Engineer: The target is a DUF2007 domain-containing protein from Pleurocapsales, with this sequence: MSWIVVRTTQARWEAELMQQILAAYDIPSRVVDIGTGVYCGQGSQAALQVRSQDQWTALLLLSSPEDEN

The starting binder is a nanobody: QVQLQESGGGLVQAGGSLRLSCTASGRSISTYDMGWFRQAPGKEREFVATVSSSGRYTDYADSVKGRFTISRDNAKNTVYLQMNSLKPEDTAVYYCAALVTDYSDGGNQYLYWGQGTQVTVSS

The two are predicted to dock like this:
Amino acid sequence: MSWIVVRTTQARWEAELMQQILAAYDIPSRVVDIGTGVYCGQGSQAALQVRSQDQWTALLLLSSPEDEN
Amino acid sequence: QVQLQESGGGLVQAGGSLRLSCTASGRSISTYDMGWFRQAPGKEREFVATVSSSGRYTDYADSVKGRFTISRDNAKNTVYLQMNSLKPEDTAVYYCAALVTDYSDGGNQYLYWGQGTQVTVSS
């Protein structure tokens, strides 16, 4: 099993909110800072990672109606 | 943009069989993992089955294992769900989904959904 990125966000708090959604369904996740070149005060980009086995369920729980249908 | 269209739904008696098809247009599905989900009235959409892009790996929800079989025919750009030994509990709208990675936005993964097809299993 490996950790995979399911979302990249512009701010860490966005990924942490998604992490809380996954936690409510008992899905392990982690948030990793990925914006090593980001120097603005907006905060760094972050990646939300889940285990590969949780990919489909995580994506279902995080789904957006805008561009997916 | 991949567009998915399910077909093959309908009314069937308990113990019967149906075969659902999901045909993609706009893009080839040969590089996408594909799946089936379902949503019964008043319930959340739930995972049913998935098949890897190569066809080598499949997985099923426990409630359908041994009764349902997912397969794909990349030449026809189509994914199938063979449903045998149907039960009233299988009554739901069945959705096809494609797992798409968008490399232009940092490799984010999205599910693209079909419109759904109704399956009704009467006792």
């Amino acid at each position: 099993m490996s950790w995979i990125v399911v979302r990249t966000t512009q701010a860490r708090w966005e990924a942490e909110l998604m992490q809380q959604i996954l936690a409510a369904y008992d899905i392990p996740s982690r948030v990793v800072d990925i914006g090593t070149g980001v120097y603005c005060g907006q905060g760094s980009q972050a990646a939300l990672q889940v285990r590969s086995q949780d990919q489909w369920t995580a994506l279902l729980l995080l789904s957006s109606p805008e561009d997916e249908n | 943009q991949v567009q998915l269209q399910e077909s093959g739904g309908g009314l069937v008696q308990a113990g019967g069989s149906l075969r659902l098809s999901c045909t993609a247009s706009g893009r080839s599905i040969s590089t996408y993992d594909m799946g089936w989900f379902r949503q019964a009235p008043g319930k959340e959409r739930e995972f049913v089955a998935t098949v890897s892009s190569s066809g080598r790996y499949t997985d099923y929800a426990d409630s359908v294992k041994g009764r349902f079989t997912i397969s794909r025919d990349n030449a026809k750009n189509t994914v199938y769900l063979q449903m045998n030994s149907l039960k009233p509990e299988d009554t739901a709208v069945y959705y096809c989904a494609a797992l798409v990675t968008d490399y232009s936005d940092g490799g984010n993964q999205y599910l693209y959904w079909g419109q759904g097809t109704q399956v009704t299993v009467s006792s």

Where does it sit?

Analyst: Against the target's helical Gln55, Trp56, Leu59 and Leu60, and its strand residues Arg7 and Thr8. Numbering is sequential along each chain, not an antibody scheme. All structures and outcomes here are computed predictions, untested by experiment.

Engineer: The first trial puts leucine in place of the binder's Asp33 and Asn108, and tyrosine in place of Leu111.

Analyst: Asp33 in CDR1 touches target Trp56. In CDR3, Asn108 contacts target Arg7 and hydrogen-bonds to Thr8, while Leu111 covers target Trp56, Leu59 and Leu60. Predicted affinity is lower. No reliable pose emerges, but leucine cannot make asparagine's side-chain hydrogen bonds, which may contribute.

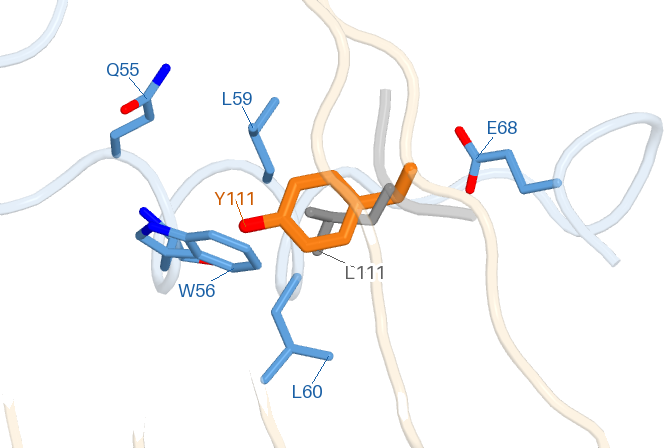
Tyrosine (orange) in place of Leu111 (gray), with target Trp56, Leu59 and Leu60 (blue). Here and below, any dashes link polar atoms that lie close in one sampled model; the text counts only contacts that most of the models share.

Engineer: What about phenylalanine in place of Leu99, tryptophan in place of Tyr110 and arginine in place of Leu111?

Analyst: Both CDR3 leucines lie against the target helix, and Tyr110 against target Arg7. The variant underperforms in silico. Its placement is uncertain; bulk and charge may suit that hydrophobic patch poorly.

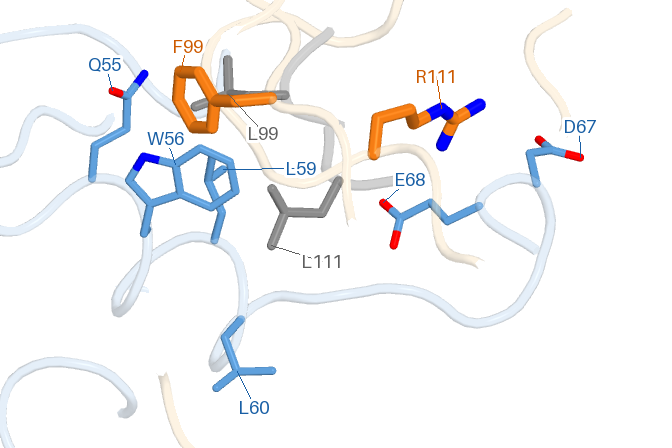
Phenylalanine and arginine in place of Leu99 and Leu111, near target Trp56 and Leu59.

Engineer: And aspartate in place of Ser54 and Leu99, with tyrosine in place of Ser104?

Analyst: Only Leu99 has steady contacts, with target Gln55, Trp56 and Leu59. Predicted affinity is about unchanged, with no dependable structure to explain why.

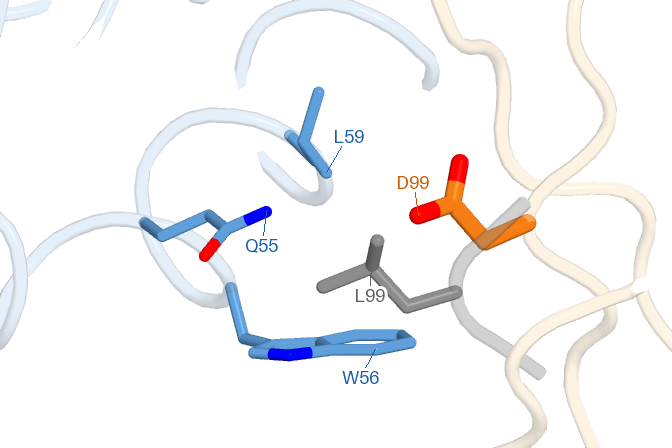
Aspartate in place of Leu99, near target Gln55, Trp56 and Leu59.

Engineer: Serine in place of Thr31 and Asn108, with asparagine in place of Gln109?

Analyst: Thr31 has no steady partner, Asn108 bonds to target Thr8, and Gln109 hydrogen-bonds to target Arg7 and Gln55. The calculation finds little difference, and the shorter side chains' contacts remain unresolved.

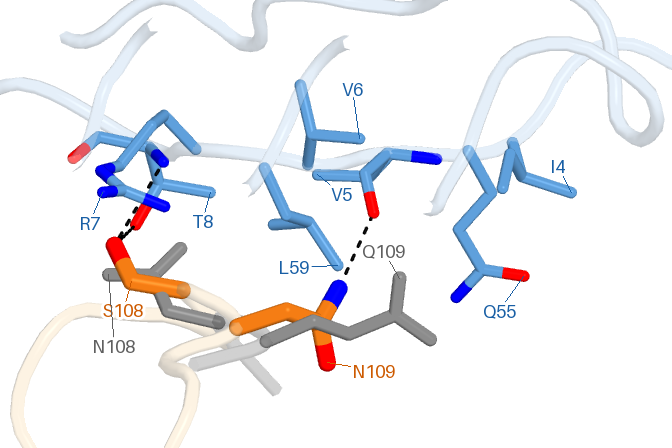
Serine and asparagine in place of Asn108 and Gln109, near target Arg7, Thr8 and Gln55.

Engineer: Threonine in place of Asp33, leucine in place of Gly35 and tyrosine in place of Leu111?

Analyst: All three border target Trp56, Gly35 only marginally. This is a predicted loss. Larger side chains might crowd the tryptophan, though the pose is unreliable.

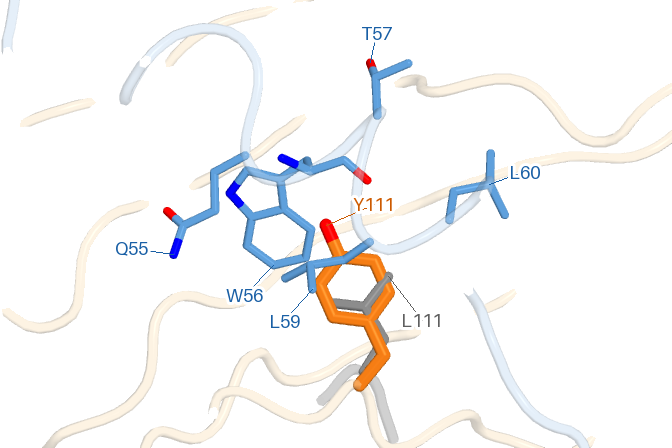
Tyrosine in place of Leu111, beside target Trp56, Leu59 and Leu60.

Engineer: What does lysine in place of Gln109 do alone?

Analyst: Besides its hydrogen bonds, Gln109 rests on target Leu59. Predicted affinity stays about level, and lysine's contacts are uncertain. The start remains the running best.

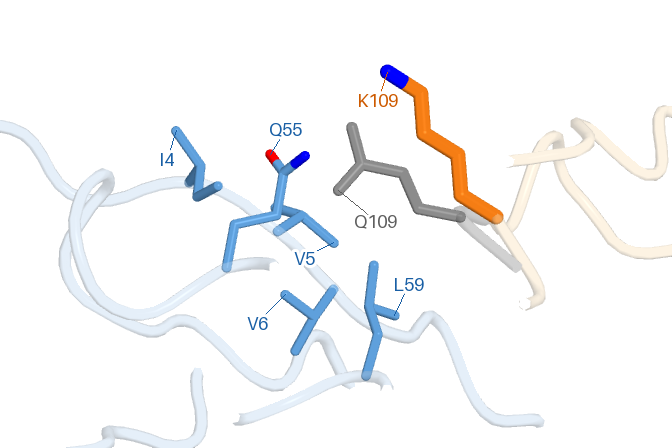
Lysine in place of Gln109, near target Val6, Gln55 and Leu59.

Engineer: Glutamate in place of Gly35, phenylalanine in place of Leu111 and leucine in place of Tyr112?

Analyst: Gly35 grazes target Trp56, Leu111 covers the helix, and Tyr112 lacks steady contact. The calculation disfavors the set and settles on no pose. Buried charge or crowding could be responsible.

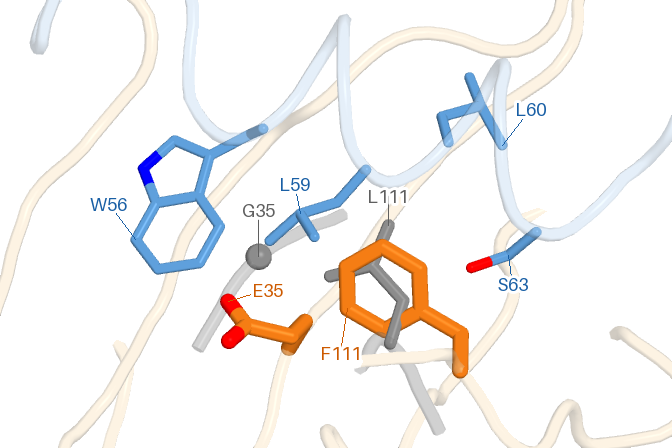
Glutamate and phenylalanine in place of Gly35 and Leu111, near target Trp56 and Leu60.

Engineer: Methionine in place of Thr50?

Analyst: Thr50 in CDR2 touches target Trp56. The predicted gain is large, making this the running best. Methionine keeps that contact, and binder Gln109 gains a backbone-to-backbone hydrogen bond with target Val6. The flexible, nonpolar chain probably fits the indole ring better and may help seat the binder.

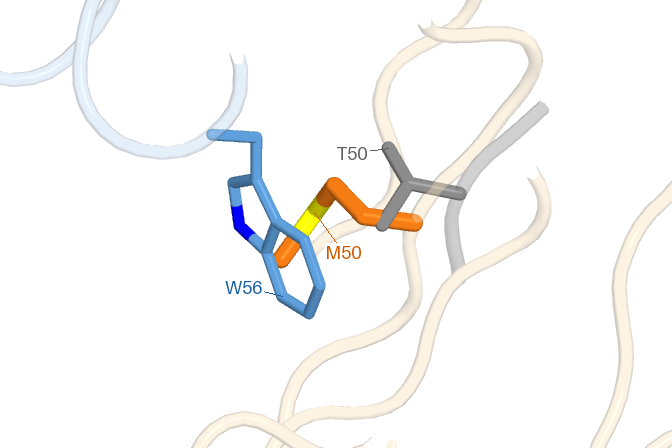
Methionine in place of Thr50, beside target Trp56.

Engineer: Next, isoleucine in place of Met34, arginine in place of Asp105 and threonine in place of Tyr110?

Analyst: Met34 skims target Trp56, Asp105 skims target Thr8, and Tyr110 lies against target Arg7. The trio outperforms in silico and is carried forward. Arg105 hydrogen-bonds through its backbone to target Thr8, and Gln109 now nestles against target Val6. Thr110 loses target Arg7, and Leu111 loses target Leu60. CDR3 may fit the strand better, but no substitution earns individual credit.

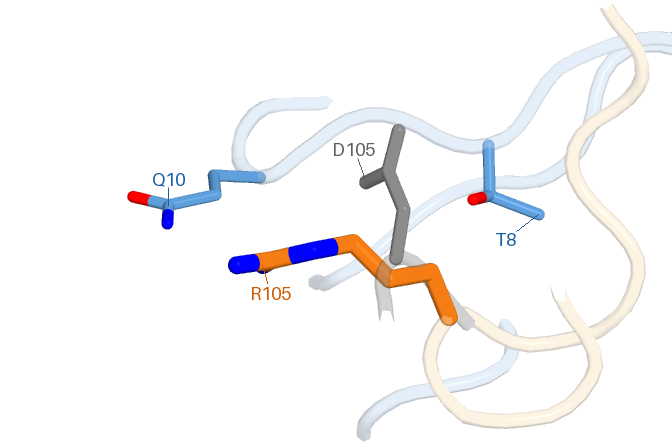
Arginine in place of Asp105, near target Thr8 and Gln10.

Engineer: Leucine in place of Asp33 and Asn108, with threonine in place of Arg105?

Analyst: Asp33 meets target Trp56, and the other two bond to target Thr8. Predicted affinity is far lower. With no trustworthy pose, disrupted strand bonding is only a plausible cause.

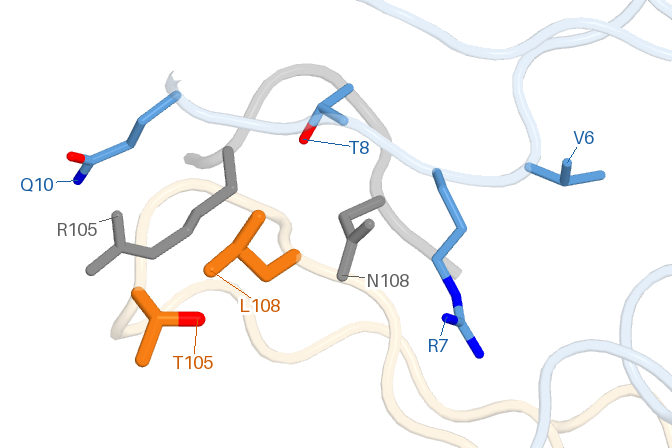
Threonine and leucine in place of Arg105 and Asn108, near target Arg7 and Thr8.

Engineer: Arginine in place of Asp33, with leucine in place of Gly106 and Asn108?

Analyst: Asp33 and Asn108 have those same partners, and Gly106 brushes target Val5 and Thr8. The calculation strongly disfavors this. The geometry is unclear; charge reversal, reduced loop flexibility or a lost hydrogen bond could each matter.

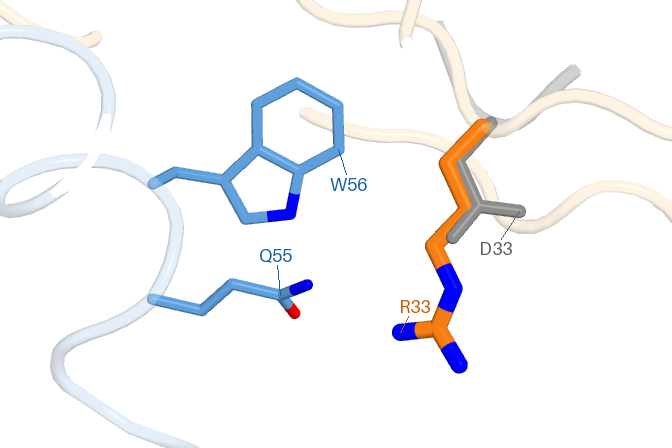
Arginine in place of Asp33, near target Gln55 and Trp56.

Engineer: Aspartate in place of Ser54, by itself?

Analyst: This CDR2 serine makes no lasting target contact. Predicted affinity hardly moves, so serine stays. Aspartate finds no partner either, which probably explains it.

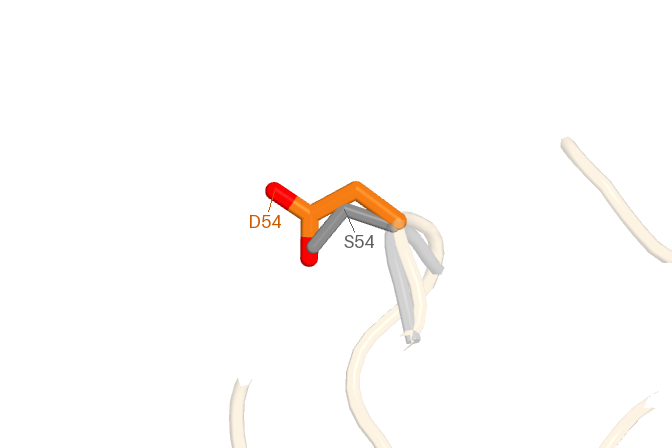
Aspartate in place of Ser54, with no target residue close enough to draw.

Engineer: Methionine in place of Leu99?

Analyst: Leu99 now touches target Trp56 and Leu59. The result is a predicted loss. Methionine keeps both and adds target Gln55, so the contacts do not explain it.

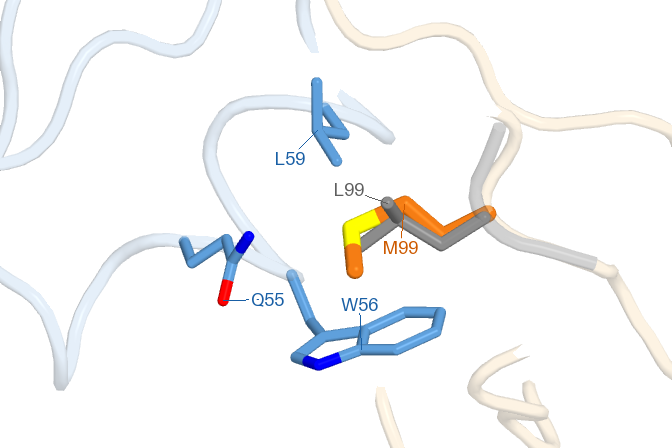
Methionine in place of Leu99, beside target Gln55, Trp56 and Leu59.

Engineer: Serine in place of Tyr57, valine in place of Thr101 and threonine in place of Tyr112?

Analyst: None of these binder residues steadily touches the target. The combination is favored by the calculation and becomes the running best. The replacements also lack steady contacts, but Gln109 gains a hydrogen bond to target Val5's backbone, while Leu99 leaves target Leu59. The effect is presumably indirect, through loop shape.

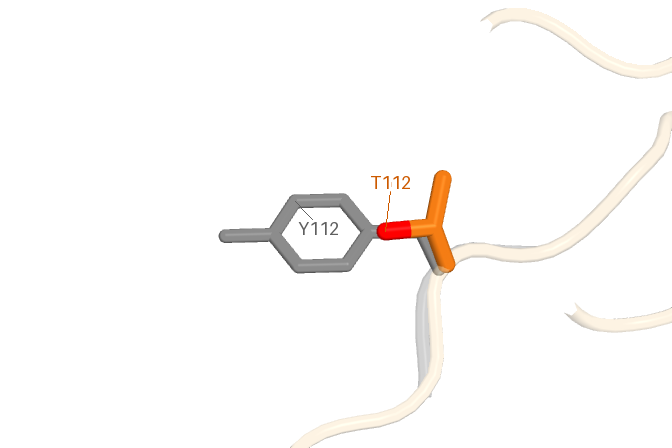
Threonine in place of Tyr112, with no target residue close enough to draw.

Engineer: Isoleucine in place of Met50?

Analyst: Met50 rests on target Trp56. Predicted affinity is much lower. Isoleucine still reaches the ring, but the binder's framework Phe47 no longer does. Branching near the backbone may disturb this packing, suggesting that hydrophobicity alone is insufficient.

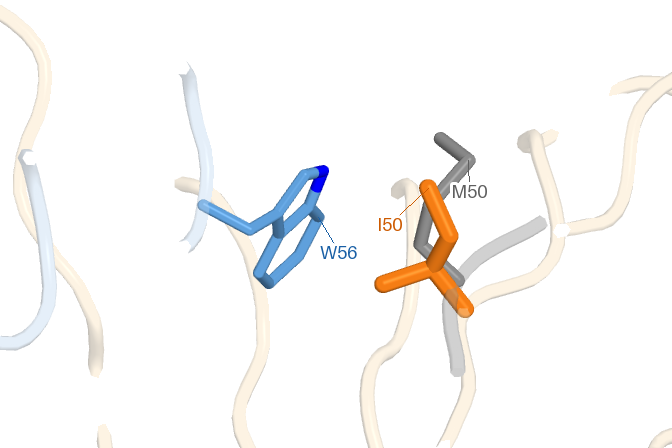
Isoleucine in place of Met50, beside target Trp56.

Engineer: Aspartate in place of Leu99, proline in place of Gly106 and valine in place of Leu111?

Analyst: Both leucines contact target Trp56, and Gly106 lightly meets the strand. The variant underperforms badly in silico, without a credible pose. Weaker nonpolar packing and a stiffened loop are possible causes.

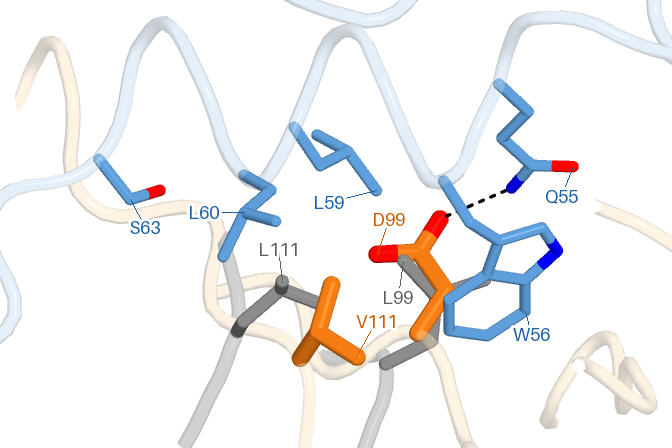
Aspartate and valine in place of Leu99 and Leu111, near target Trp56 and Leu59.

Engineer: Methionine in place of Ile34, threonine in place of Met50 and aspartate in place of Asn108?

Analyst: Ile34 grazes target Trp56, Met50 lies against it, and Asn108 engages target Arg7 and Thr8. The predicted loss is large. Those contacts survive, Asp108 adds a hydrogen bond to target Thr8, and Leu99 regains target Leu59, so contacts offer no explanation. Losing methionine at 50 is the likeliest cause, given its earlier effect alone.

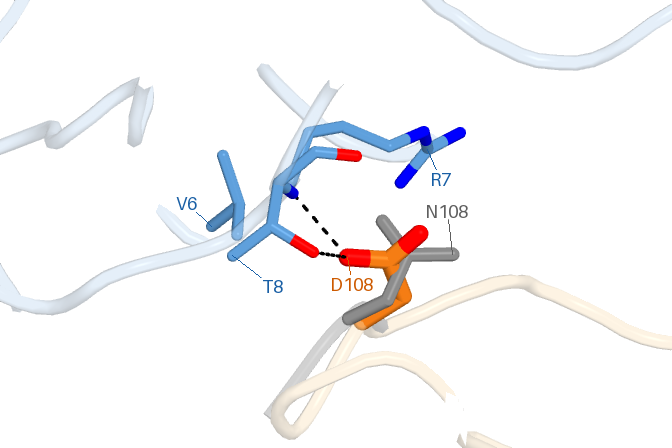
Aspartate in place of Asn108, near target Val6, Arg7 and Thr8.

Engineer: Tryptophan in place of Ile34, valine in place of Met50 and threonine in place of Arg105?

Analyst: The first two adjoin target Trp56, and Arg105's backbone bonds to target Thr8. This is heavily disfavored by the calculation. Its placement is doubtful; valine may share isoleucine's branching problem, though the other substitutions could contribute.

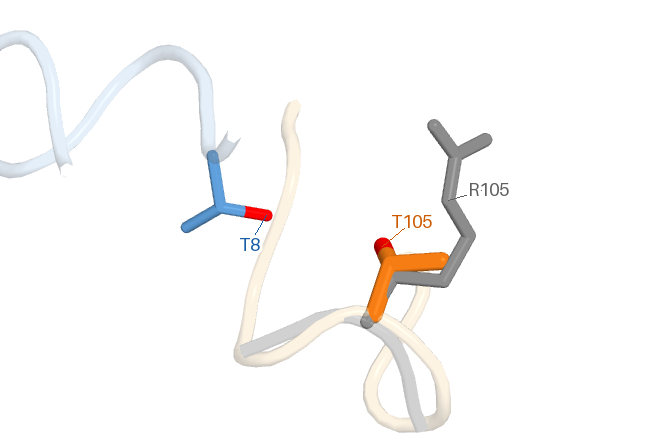
Threonine in place of Arg105, near target Thr8.

Engineer: Phenylalanine in place of Leu99, alone?

Analyst: Leu99 sits against target Trp56. Predicted affinity is sharply lower. No convincing pose results, and the rigid ring may be too bulky here.

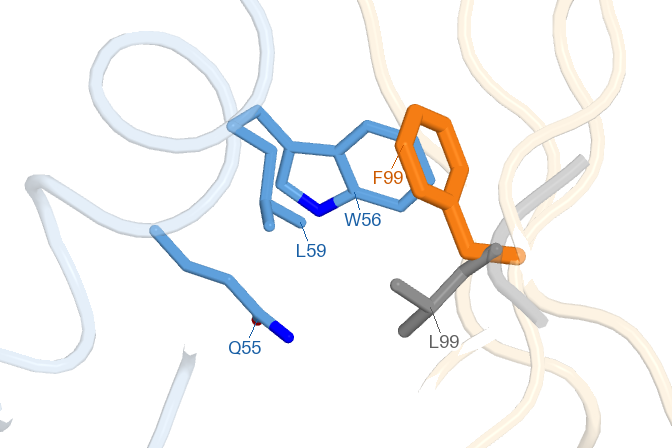
Phenylalanine in place of Leu99, near target Gln55, Trp56 and Leu59.

Engineer: Which design is best overall?

Analyst: The one carrying Ile34, Met50, Ser57, Val101, Arg105, Thr110 and Thr112, with a confidently modelled interface and far higher predicted affinity than the start: QVQLQESGGGLVQAGGSLRLSCTASGRSISTYDIGWFRQAPGKEREFVAMVSSSGRSTDYADSVKGRFTISRDNAKNTVYLQMNSLKPEDTAVYYCAALVVDYSRGGNQTLTWGQGTQVTVSS

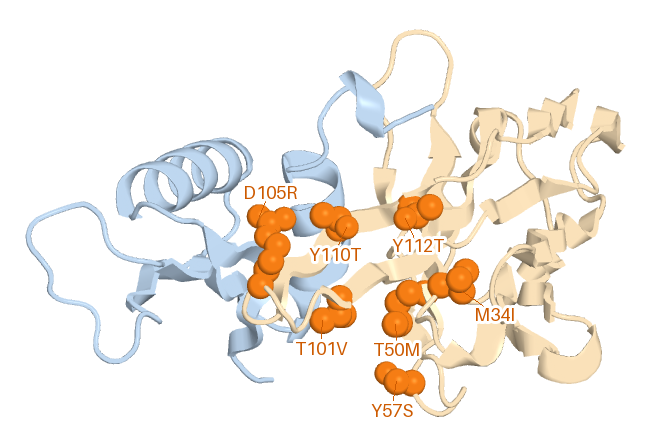
The final complex, with the target pale blue, the binder pale orange and substituted side chains as orange spheres.

Engineer: What does this target want from a binder?

Analyst: The predictions favor surrounding target Trp56 with binder Asp33, Phe37, Phe47, Met50, Leu99 and Leu111. The clearest preferences are flexible, unbranched methionine at 50 and leucine at 99. In the framework, Phe37, Arg45 and Trp113 cover target Leu60, and Glu44 hydrogen-bonds to target Tyr25.

Along the target strand from Val5 to Thr8, the favored design makes hydrogen bonds through polar Asn108 and Gln109 and the backbone of Arg105, although lysine at 109 makes little difference in the starting design.

The predictions argue against threonine or isoleucine at 50, and methionine or phenylalanine at 99. Leucine at 108 and replacements for Asp33 or Leu111 also accompany predicted losses, but only alongside other substitutions, so those cautions are less certain.